# Fitting a minibinder to an Hpt domain

The binder covers a helical surface on an Hpt domain protein from Micrococcaceae. Methionine, leucine and tyrosine form a hydrophobic middle, with acidic residues to one side and arginines, serines and aspartates to the other. The 93-residue minibinder meets this surface mainly through its helices 2 and 4. All structures and binding outcomes here are computed, not measured.

Target sequence: MRTLGKLCEELGPDSVDEYILMFKSLWPSRVARLRDALSSNDRDMGEDAALSLRSSATMAGAYELAGLALQLQQAFREGTVGARTELVRSIEYSGKMVLRVLETPGFTERALRTYRESVSA

Starting binder: PSEKVEEFIKLTEEAAKEPDADKMQLKMAKALKLVRTFNEEELEQALKVAEKLKAETAERVERGEKSNSPEELAAMEVMEERVKKVLEEKKQQ

In silico complex, binder last:
Amino acid sequence: MRTLGKLCEELGPDSVDEYILMFKSLWPSRVARLRDALSSNDRDMGEDAALSLRSSATMAGAYELAGLALQLQQAFREGTVGARTELVRSIEYSGKMVLRVLETPGFTERALRTYRESVSA
Amino acid sequence: PSEKVEEFIKLTEEAAKEPDADKMQLKMAKALKLVRTFNEEELEQALKVAEKLKAETAERVERGEKSNSPEELAAMEVMEERVKKVLEEKKQQ
């Protein structure tokens, strides 16, 4: 919330609304890439997909999702097979919850207000 | 083309080449904000640009070039679809 509130201040809430639309629209592609990396056992694809997800989740302030993405990135990098499937499932669940939060009416207005209150103290 | 369409072209071309997914998504968001202000002629120009960039991105993916291609192609597809939707809404009002 604080991260997107700062972006609302810097870029305007309309730009952040479009960012949220882009994040939501790309989500199925991100999940598909993770699933493809699992089924093909493609470590480079999996690490890259996890890294990209972690970066996007961090910007959105979705820290649980970002942490799961980091764990998955490390699992692909290190060749640790046993955790990958469960991590991808956890990522899918966490991402659905993130999308629900981002779609909540008035989210960008509250994010901006929260940020402004945090910097005016 | 207008200054707004020129900025849209610049942002989308920069996004198509941006290796950092965060920065690519932000550039696309800025471009989509501009689309909200376009008249019908500007939307038609933007659609042509989006179609061209999608085709170019798809060719890079097919060639197997190093890049963030899957998310970049998906982003170009979202851009094209968003522009089409706004244009259709304007034509039917």

Each trial mutates one binder residue in the working design, the best design so far.

## The faces of helices 2 and 4

Problem 1. Does Leu32Phe, in helix 2, enhance binding?

Solution. No, it reduces predicted binding. Leucine rests against target Glu18, whereas the variant cannot be placed reliably on the target. The rigid ring may need more room than this site offers.

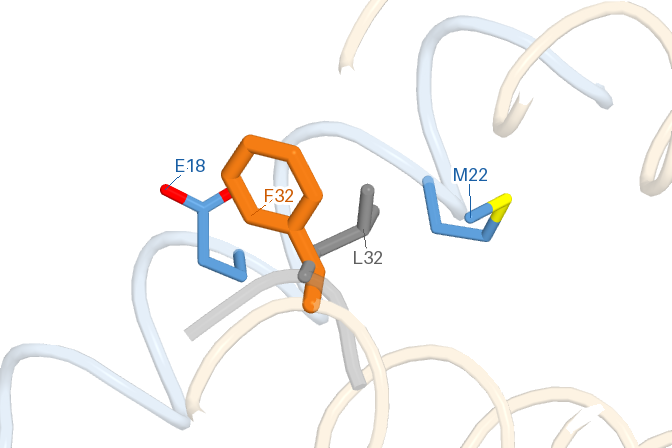
Leu32Phe near target Glu18 and Met22, with the old side chain gray, the new one orange and target residues blue. These views use one predicted model apiece and draw its polar contacts as dashes; the text goes by what most predictions agree on, which may be fewer bonds.

Problem 2. Only mutations that improve binding are kept. Does Ala74Leu, in helix 4, qualify?

Solution. It doesn't; predicted binding goes down. Alanine grazes target Leu26 and Ser29, and leucine yields no dependable complex. Light contact evidently need not mean spare room.

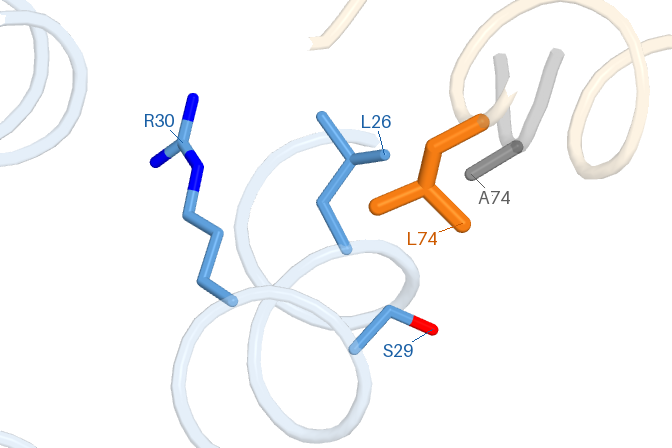
Ala74Leu beside target Leu26, Ser29 and Arg30.

Problem 3. How does Pro70Leu, in helix 4, affect binding strength?

Solution. Computed strength is essentially unaffected, so proline stays. Proline lies against target Arg33, while leucine only brushes Arg33 and Asp48. Elsewhere, gains such as a hydrogen bond from binder Glu71 to target Ser52 may offset the looser packing.

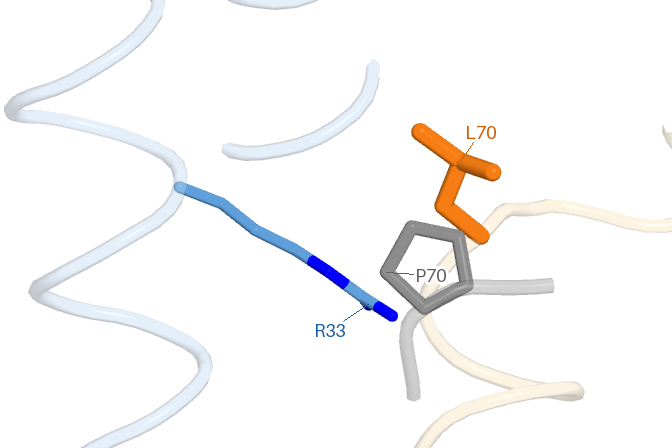
Pro70Leu next to target Arg33.

Problem 4. Would Ala75Leu, in helix 4, be expected to raise or lower binding?

Solution. Lower it, the prediction says. Alanine just reaches target Met22 and Leu26; with leucine, no convincing arrangement emerges. These neighbours suit leucine chemically, so size is the likelier obstacle.

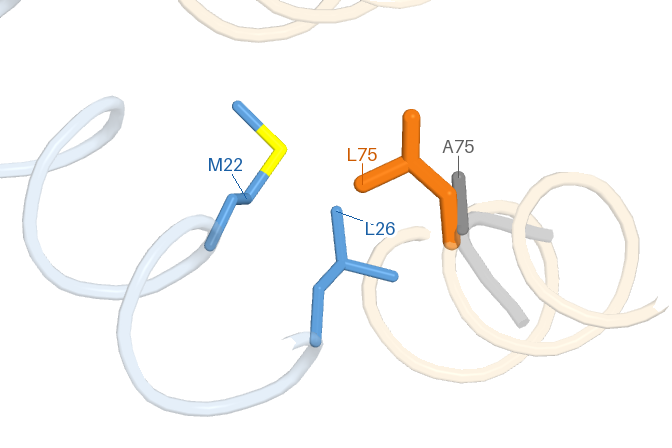
Ala75Leu beside target Met22 and Leu26.

## Along helix 2

Problem 5. With Gln25Phe, does the binder hold the target any differently?

Solution. Yes, it is predicted to lose hold. Glutamine nestles against target Tyr19, Met22 and Leu26 and hydrogen-bonds to Ser56. The variant has no reliable placement, perhaps because a broad ring cannot fit where a flexible chain does.

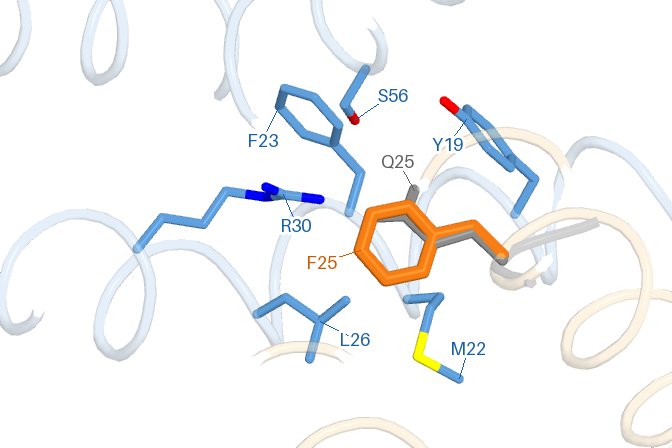
Gln25Phe, overlaid on the earlier pose, among target Tyr19, Met22, Leu26 and Ser56.

Problem 6. Does Asp22Glu enhance binding?

Solution. No, modelled binding is about the same, and aspartate stays. Aspartate hydrogen-bonds to target Ser55 and touches Met59. The longer glutamate keeps only the Met59 contact, suggesting that this hydrogen bond is dispensable.

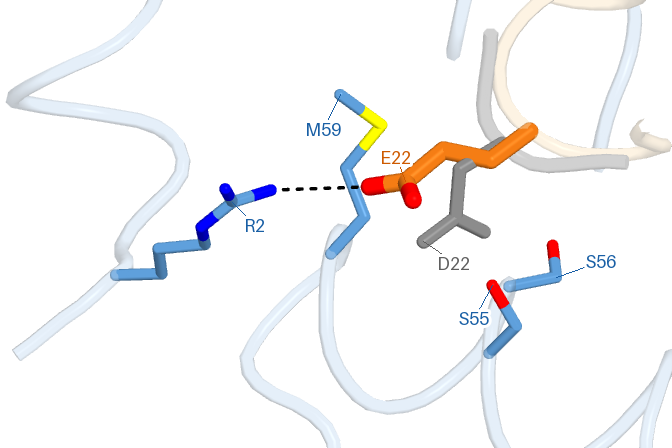
Asp22Glu near target Ser55, Ser56 and Met59.

Problem 7. Does Gln25Ser qualify as an improvement?

Solution. It doesn't; predicted binding is flat. The short serine still touches target Tyr19 but gives up Met22, Leu26 and the hydrogen bond to Ser56. The contacts do not explain why this costs so little.

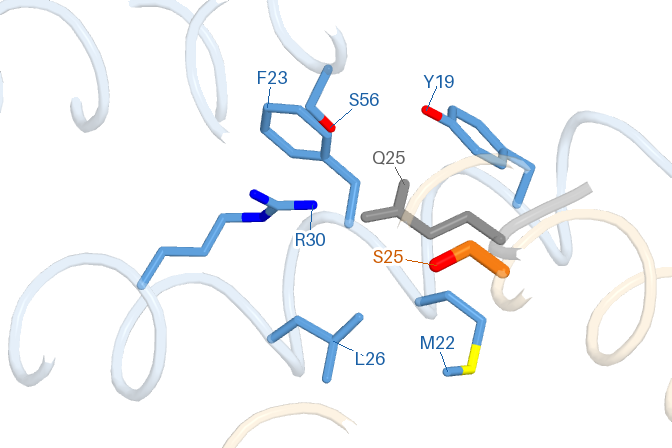
Gln25Ser among target Tyr19, Met22, Leu26 and Ser56.

Problem 8. What does Arg36Val do to binding strength?

Solution. Computed strength decreases. Arginine forms salt bridges with target Asp14 and Glu18. Short, uncharged valine can form neither, which probably explains why the variant finds no settled position.

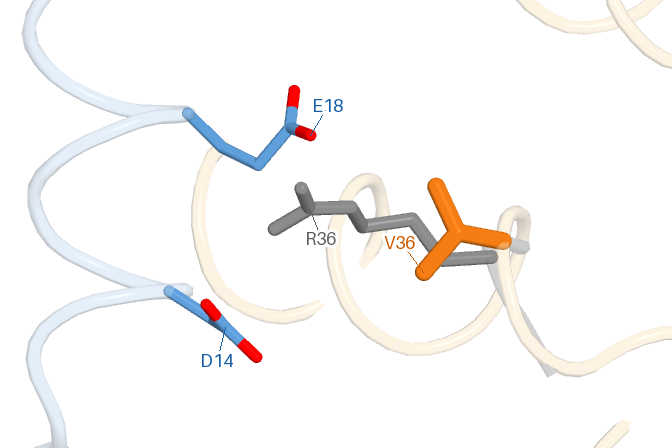
Arg36Val, overlaid on the earlier pose, near target Asp14 and Glu18.

Problem 9. Would Leu26Ile raise or lower binding?

Solution. Neither; binding is expected to stay level, and leucine remains. Leucine touches target Leu7 and Met59, while isoleucine, branching nearer the backbone, keeps only Met59. Binder Lys30 also loses its contact with target Leu11. This hydrophobic patch seems to tolerate some rearrangement.

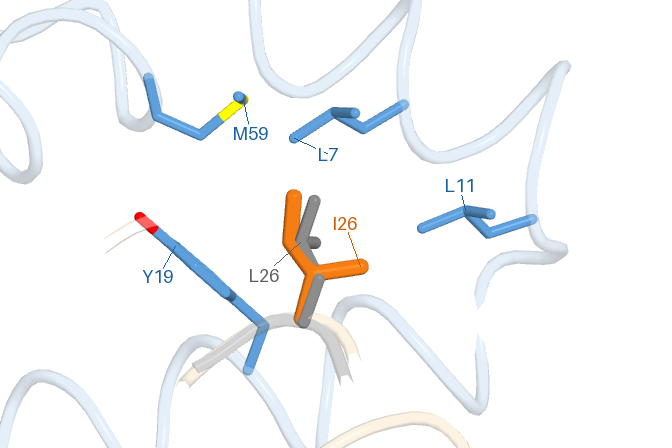
Leu26Ile among target Leu7, Leu11, Tyr19 and Met59.

Problem 10. If we swap in Arg36Leu, does the binder's hold change?

Solution. Yes, its predicted hold weakens. Leucine cannot replace the salt bridges to target Asp14 and Glu18, and no trustworthy complex results. Since valine also fares worse, arginine's charge and reach probably matter here.

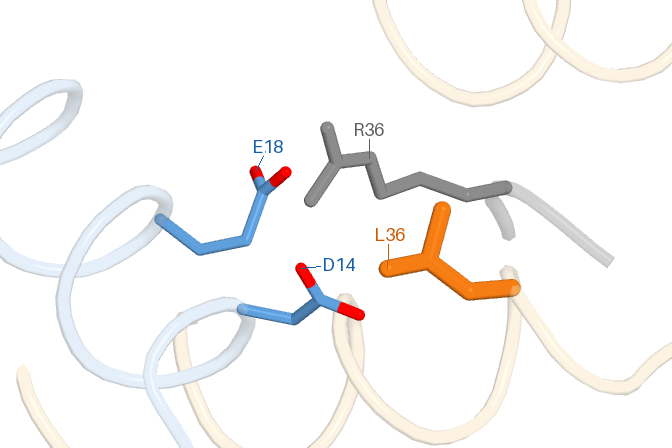
Arg36Leu facing target Asp14 and Glu18.

Problem 11. Does Lys30Leu enhance binding?

Solution. Yes, it enhances predicted binding and joins the working design. Lysine lies against target Leu11, whereas leucine only skims Leu11 and Ser15. However, binder Leu26 now settles against target Leu11. The benefit may come from this neighbouring hydrophobic contact, or from leucine's good fit to helices.

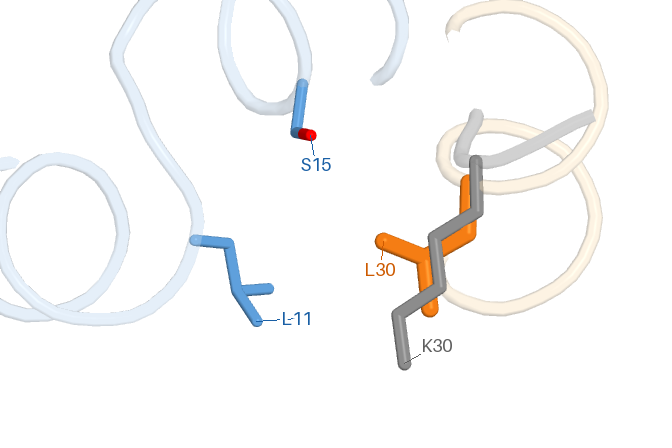
Lys30Leu near target Leu11 and Ser15.

Problem 12. Does Gln25Met earn a place in the working design?

Solution. It does; computed binding goes up. Glutamine's hydrogen bonds, now to target Arg30 as well as Ser56, disappear, but methionine keeps the packing against Tyr19, Met22 and Leu26 and adds Phe23. Binder Asp22 picks up target Ser56, although binder Asp20 and Leu26 lose contacts. A flexible hydrophobic chain plausibly adapts to this site better than phenylalanine's ring.

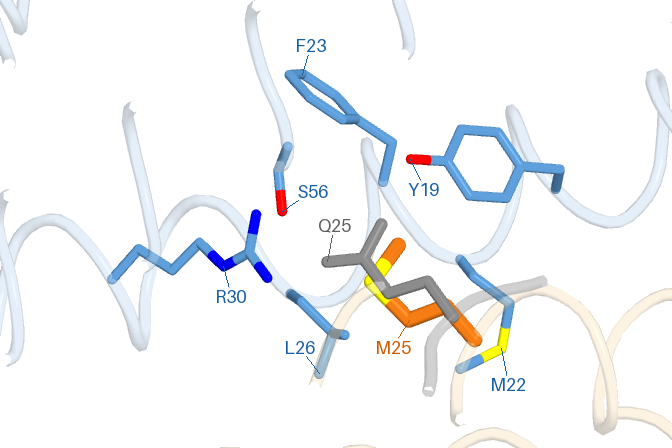
Gln25Met among target Tyr19, Met22, Phe23, Leu26, Arg30 and Ser56.

## The polar edges

Problem 13. What is the impact of Pro70Arg, in helix 4, on binding strength?

Solution. Predicted strength increases, and the mutation is carried forward. In the working design proline only grazes target Arg33, whereas arginine reaches Asp36 to form a salt bridge. Binder loop residue Ser67 also gains hydrogen bonds to target Arg33 and Asp48, while binder Met25 slips off target Phe23. Leucine's earlier flat result suggests that charge and reach matter more than removing proline.

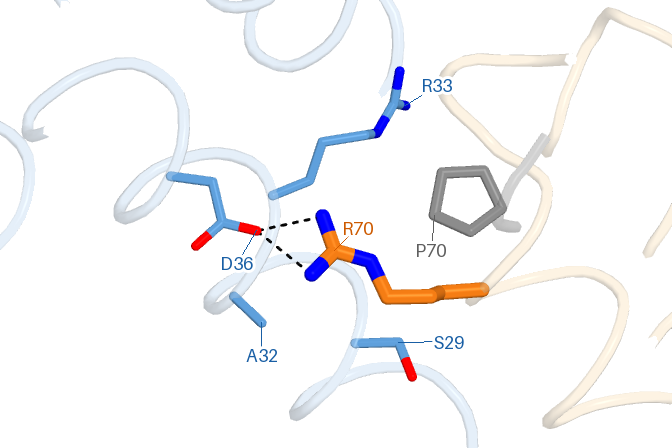
Pro70Arg near target Ser29, Ala32, Arg33 and Asp36.

Problem 14. Would Glu71Ser, in helix 4, raise or lower binding?

Solution. It is expected to lower it sharply. Glutamate lies along target Leu26, Ser29 and Arg30 and forms a salt bridge with Arg33. Serine makes no lasting contact, and binder Ser67 loses its hydrogen bonds to the target too. Glutamate appears to anchor this polar network.

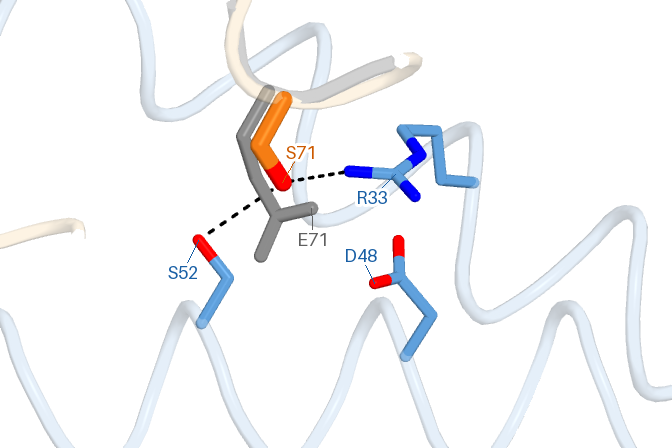
Glu71Ser, with the old binder overlaid on the new pose, near target Arg33, Asp48 and Ser52.

Problem 15. With Lys33Arg, in helix 2, does the binder hold on any differently?

Solution. Not really; the prediction is much as before, so lysine stays. Both side chains touch target Ser15, but only lysine hydrogen-bonds to it. Either long, positive residue seems adequate.

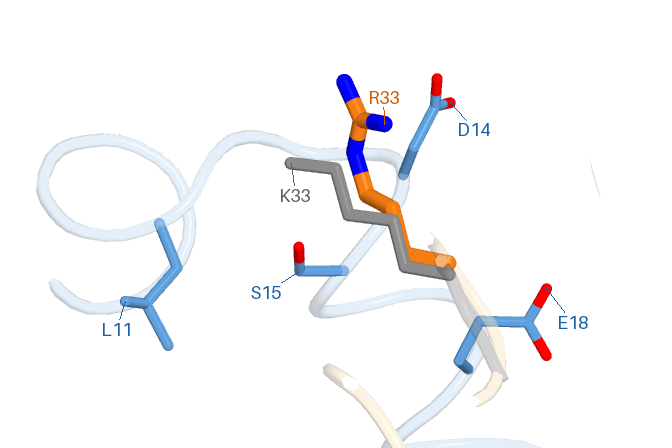
Lys33Arg near target Leu11, Asp14, Ser15 and Glu18.

Problem 16. Does Glu71Lys enhance binding?

Solution. No, it greatly reduces modelled binding. The salt bridge to target Arg33 gives way to positive charges close together, and binder Ser67 loses its bond to target Asp48. Repulsion probably contributes, but the serine result suggests that losing glutamate is costly in itself.

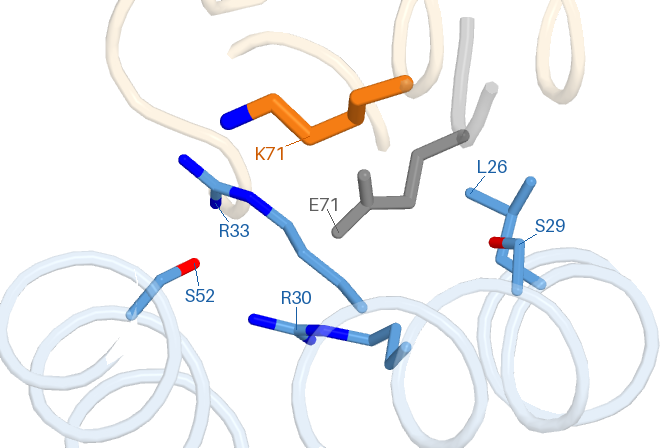
Glu71Lys among target Leu26, Ser29, Arg30 and Arg33.

## The centre of the interface

Problem 17. Does Ala29Arg, in helix 2, qualify for keeping?

Solution. It doesn't; predicted binding falls steeply. Alanine sits against target Glu18 and Tyr19, and the arginine variant gives no credible complex. Crowding probably outweighs any attraction to that glutamate.

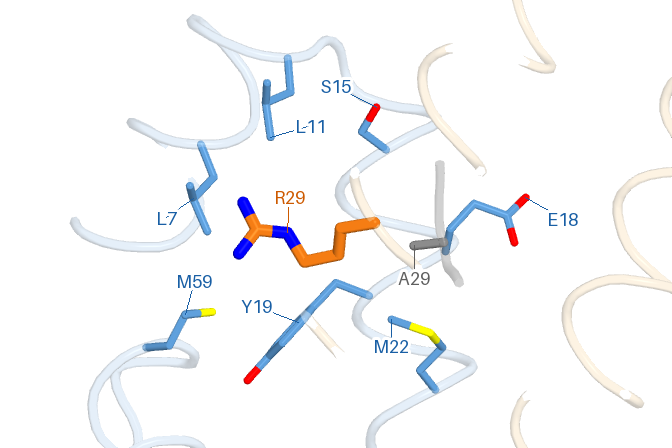
Ala29Arg among target Ser15, Glu18, Tyr19 and Met22.

Problem 18. How does Met25Glu, in helix 2, affect binding strength?

Solution. Computed strength increases greatly, and the mutation is kept. Glutamate retains methionine's packing against target Tyr19, Met22 and Leu26, adding a salt bridge to Arg30 and a hydrogen bond to Ser56. Binder Asp22 loses contacts with that serine, while binder Asn68 gains hydrogen bonds to target Arg33 and Ser52. Glutamine has nearly the same shape, so the negative charge is the likely advantage, although the two are tested in different backgrounds.

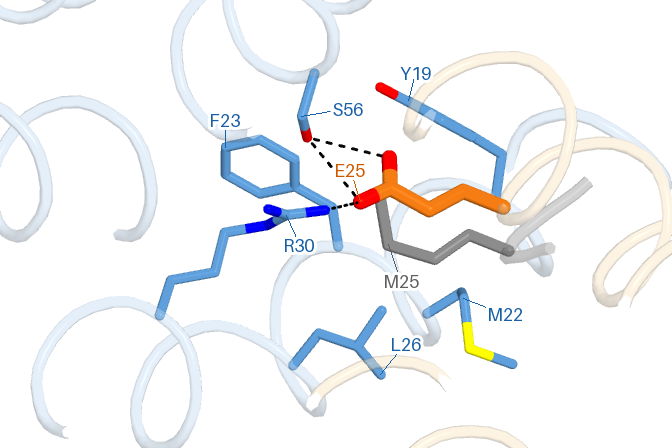
Met25Glu among target Tyr19, Met22, Leu26, Arg30 and Ser56.

## The whole interface

The best design carries Gln25Glu (by way of methionine), Lys30Leu and Pro70Arg. It is predicted to bind far better than the starting binder, with a confidently modelled interface.

Final binder: PSEKVEEFIKLTEEAAKEPDADKMELKMALALKLVRTFNEEELEQALKVAEKLKAETAERVERGEKSNSREELAAMEVMEERVKKVLEEKKQQ

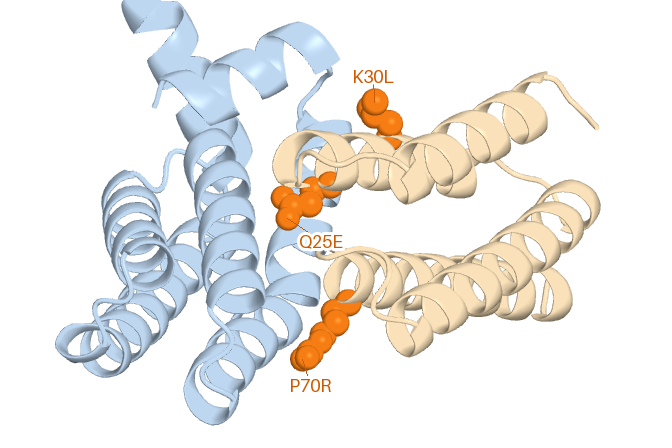
The final complex, with the target pale blue, the binder pale orange and side chains that differ from the start as orange spheres.

The predictions favor a binder whose charges complement those around the target's hydrophobic middle. Binder Glu25 pairs with target Arg30, binder Glu71 with target Arg33, binder Arg70 with target Asp36, and binder Arg36 with target Asp14 and Glu18. Position 25 does best with a slender chain that both packs and presents an acidic tip.

Among the residues tried, the predictions also favor alanine at binder positions 29, 74 and 75 and leucine at 30 and 32, while conservative swaps at 22, 26 and 33 make little difference. They argue against bulky replacements for those alanines, phenylalanine at 25 or 32, hydrophobic substitutes for binder Arg36, and removing or reversing the charge of binder Glu71.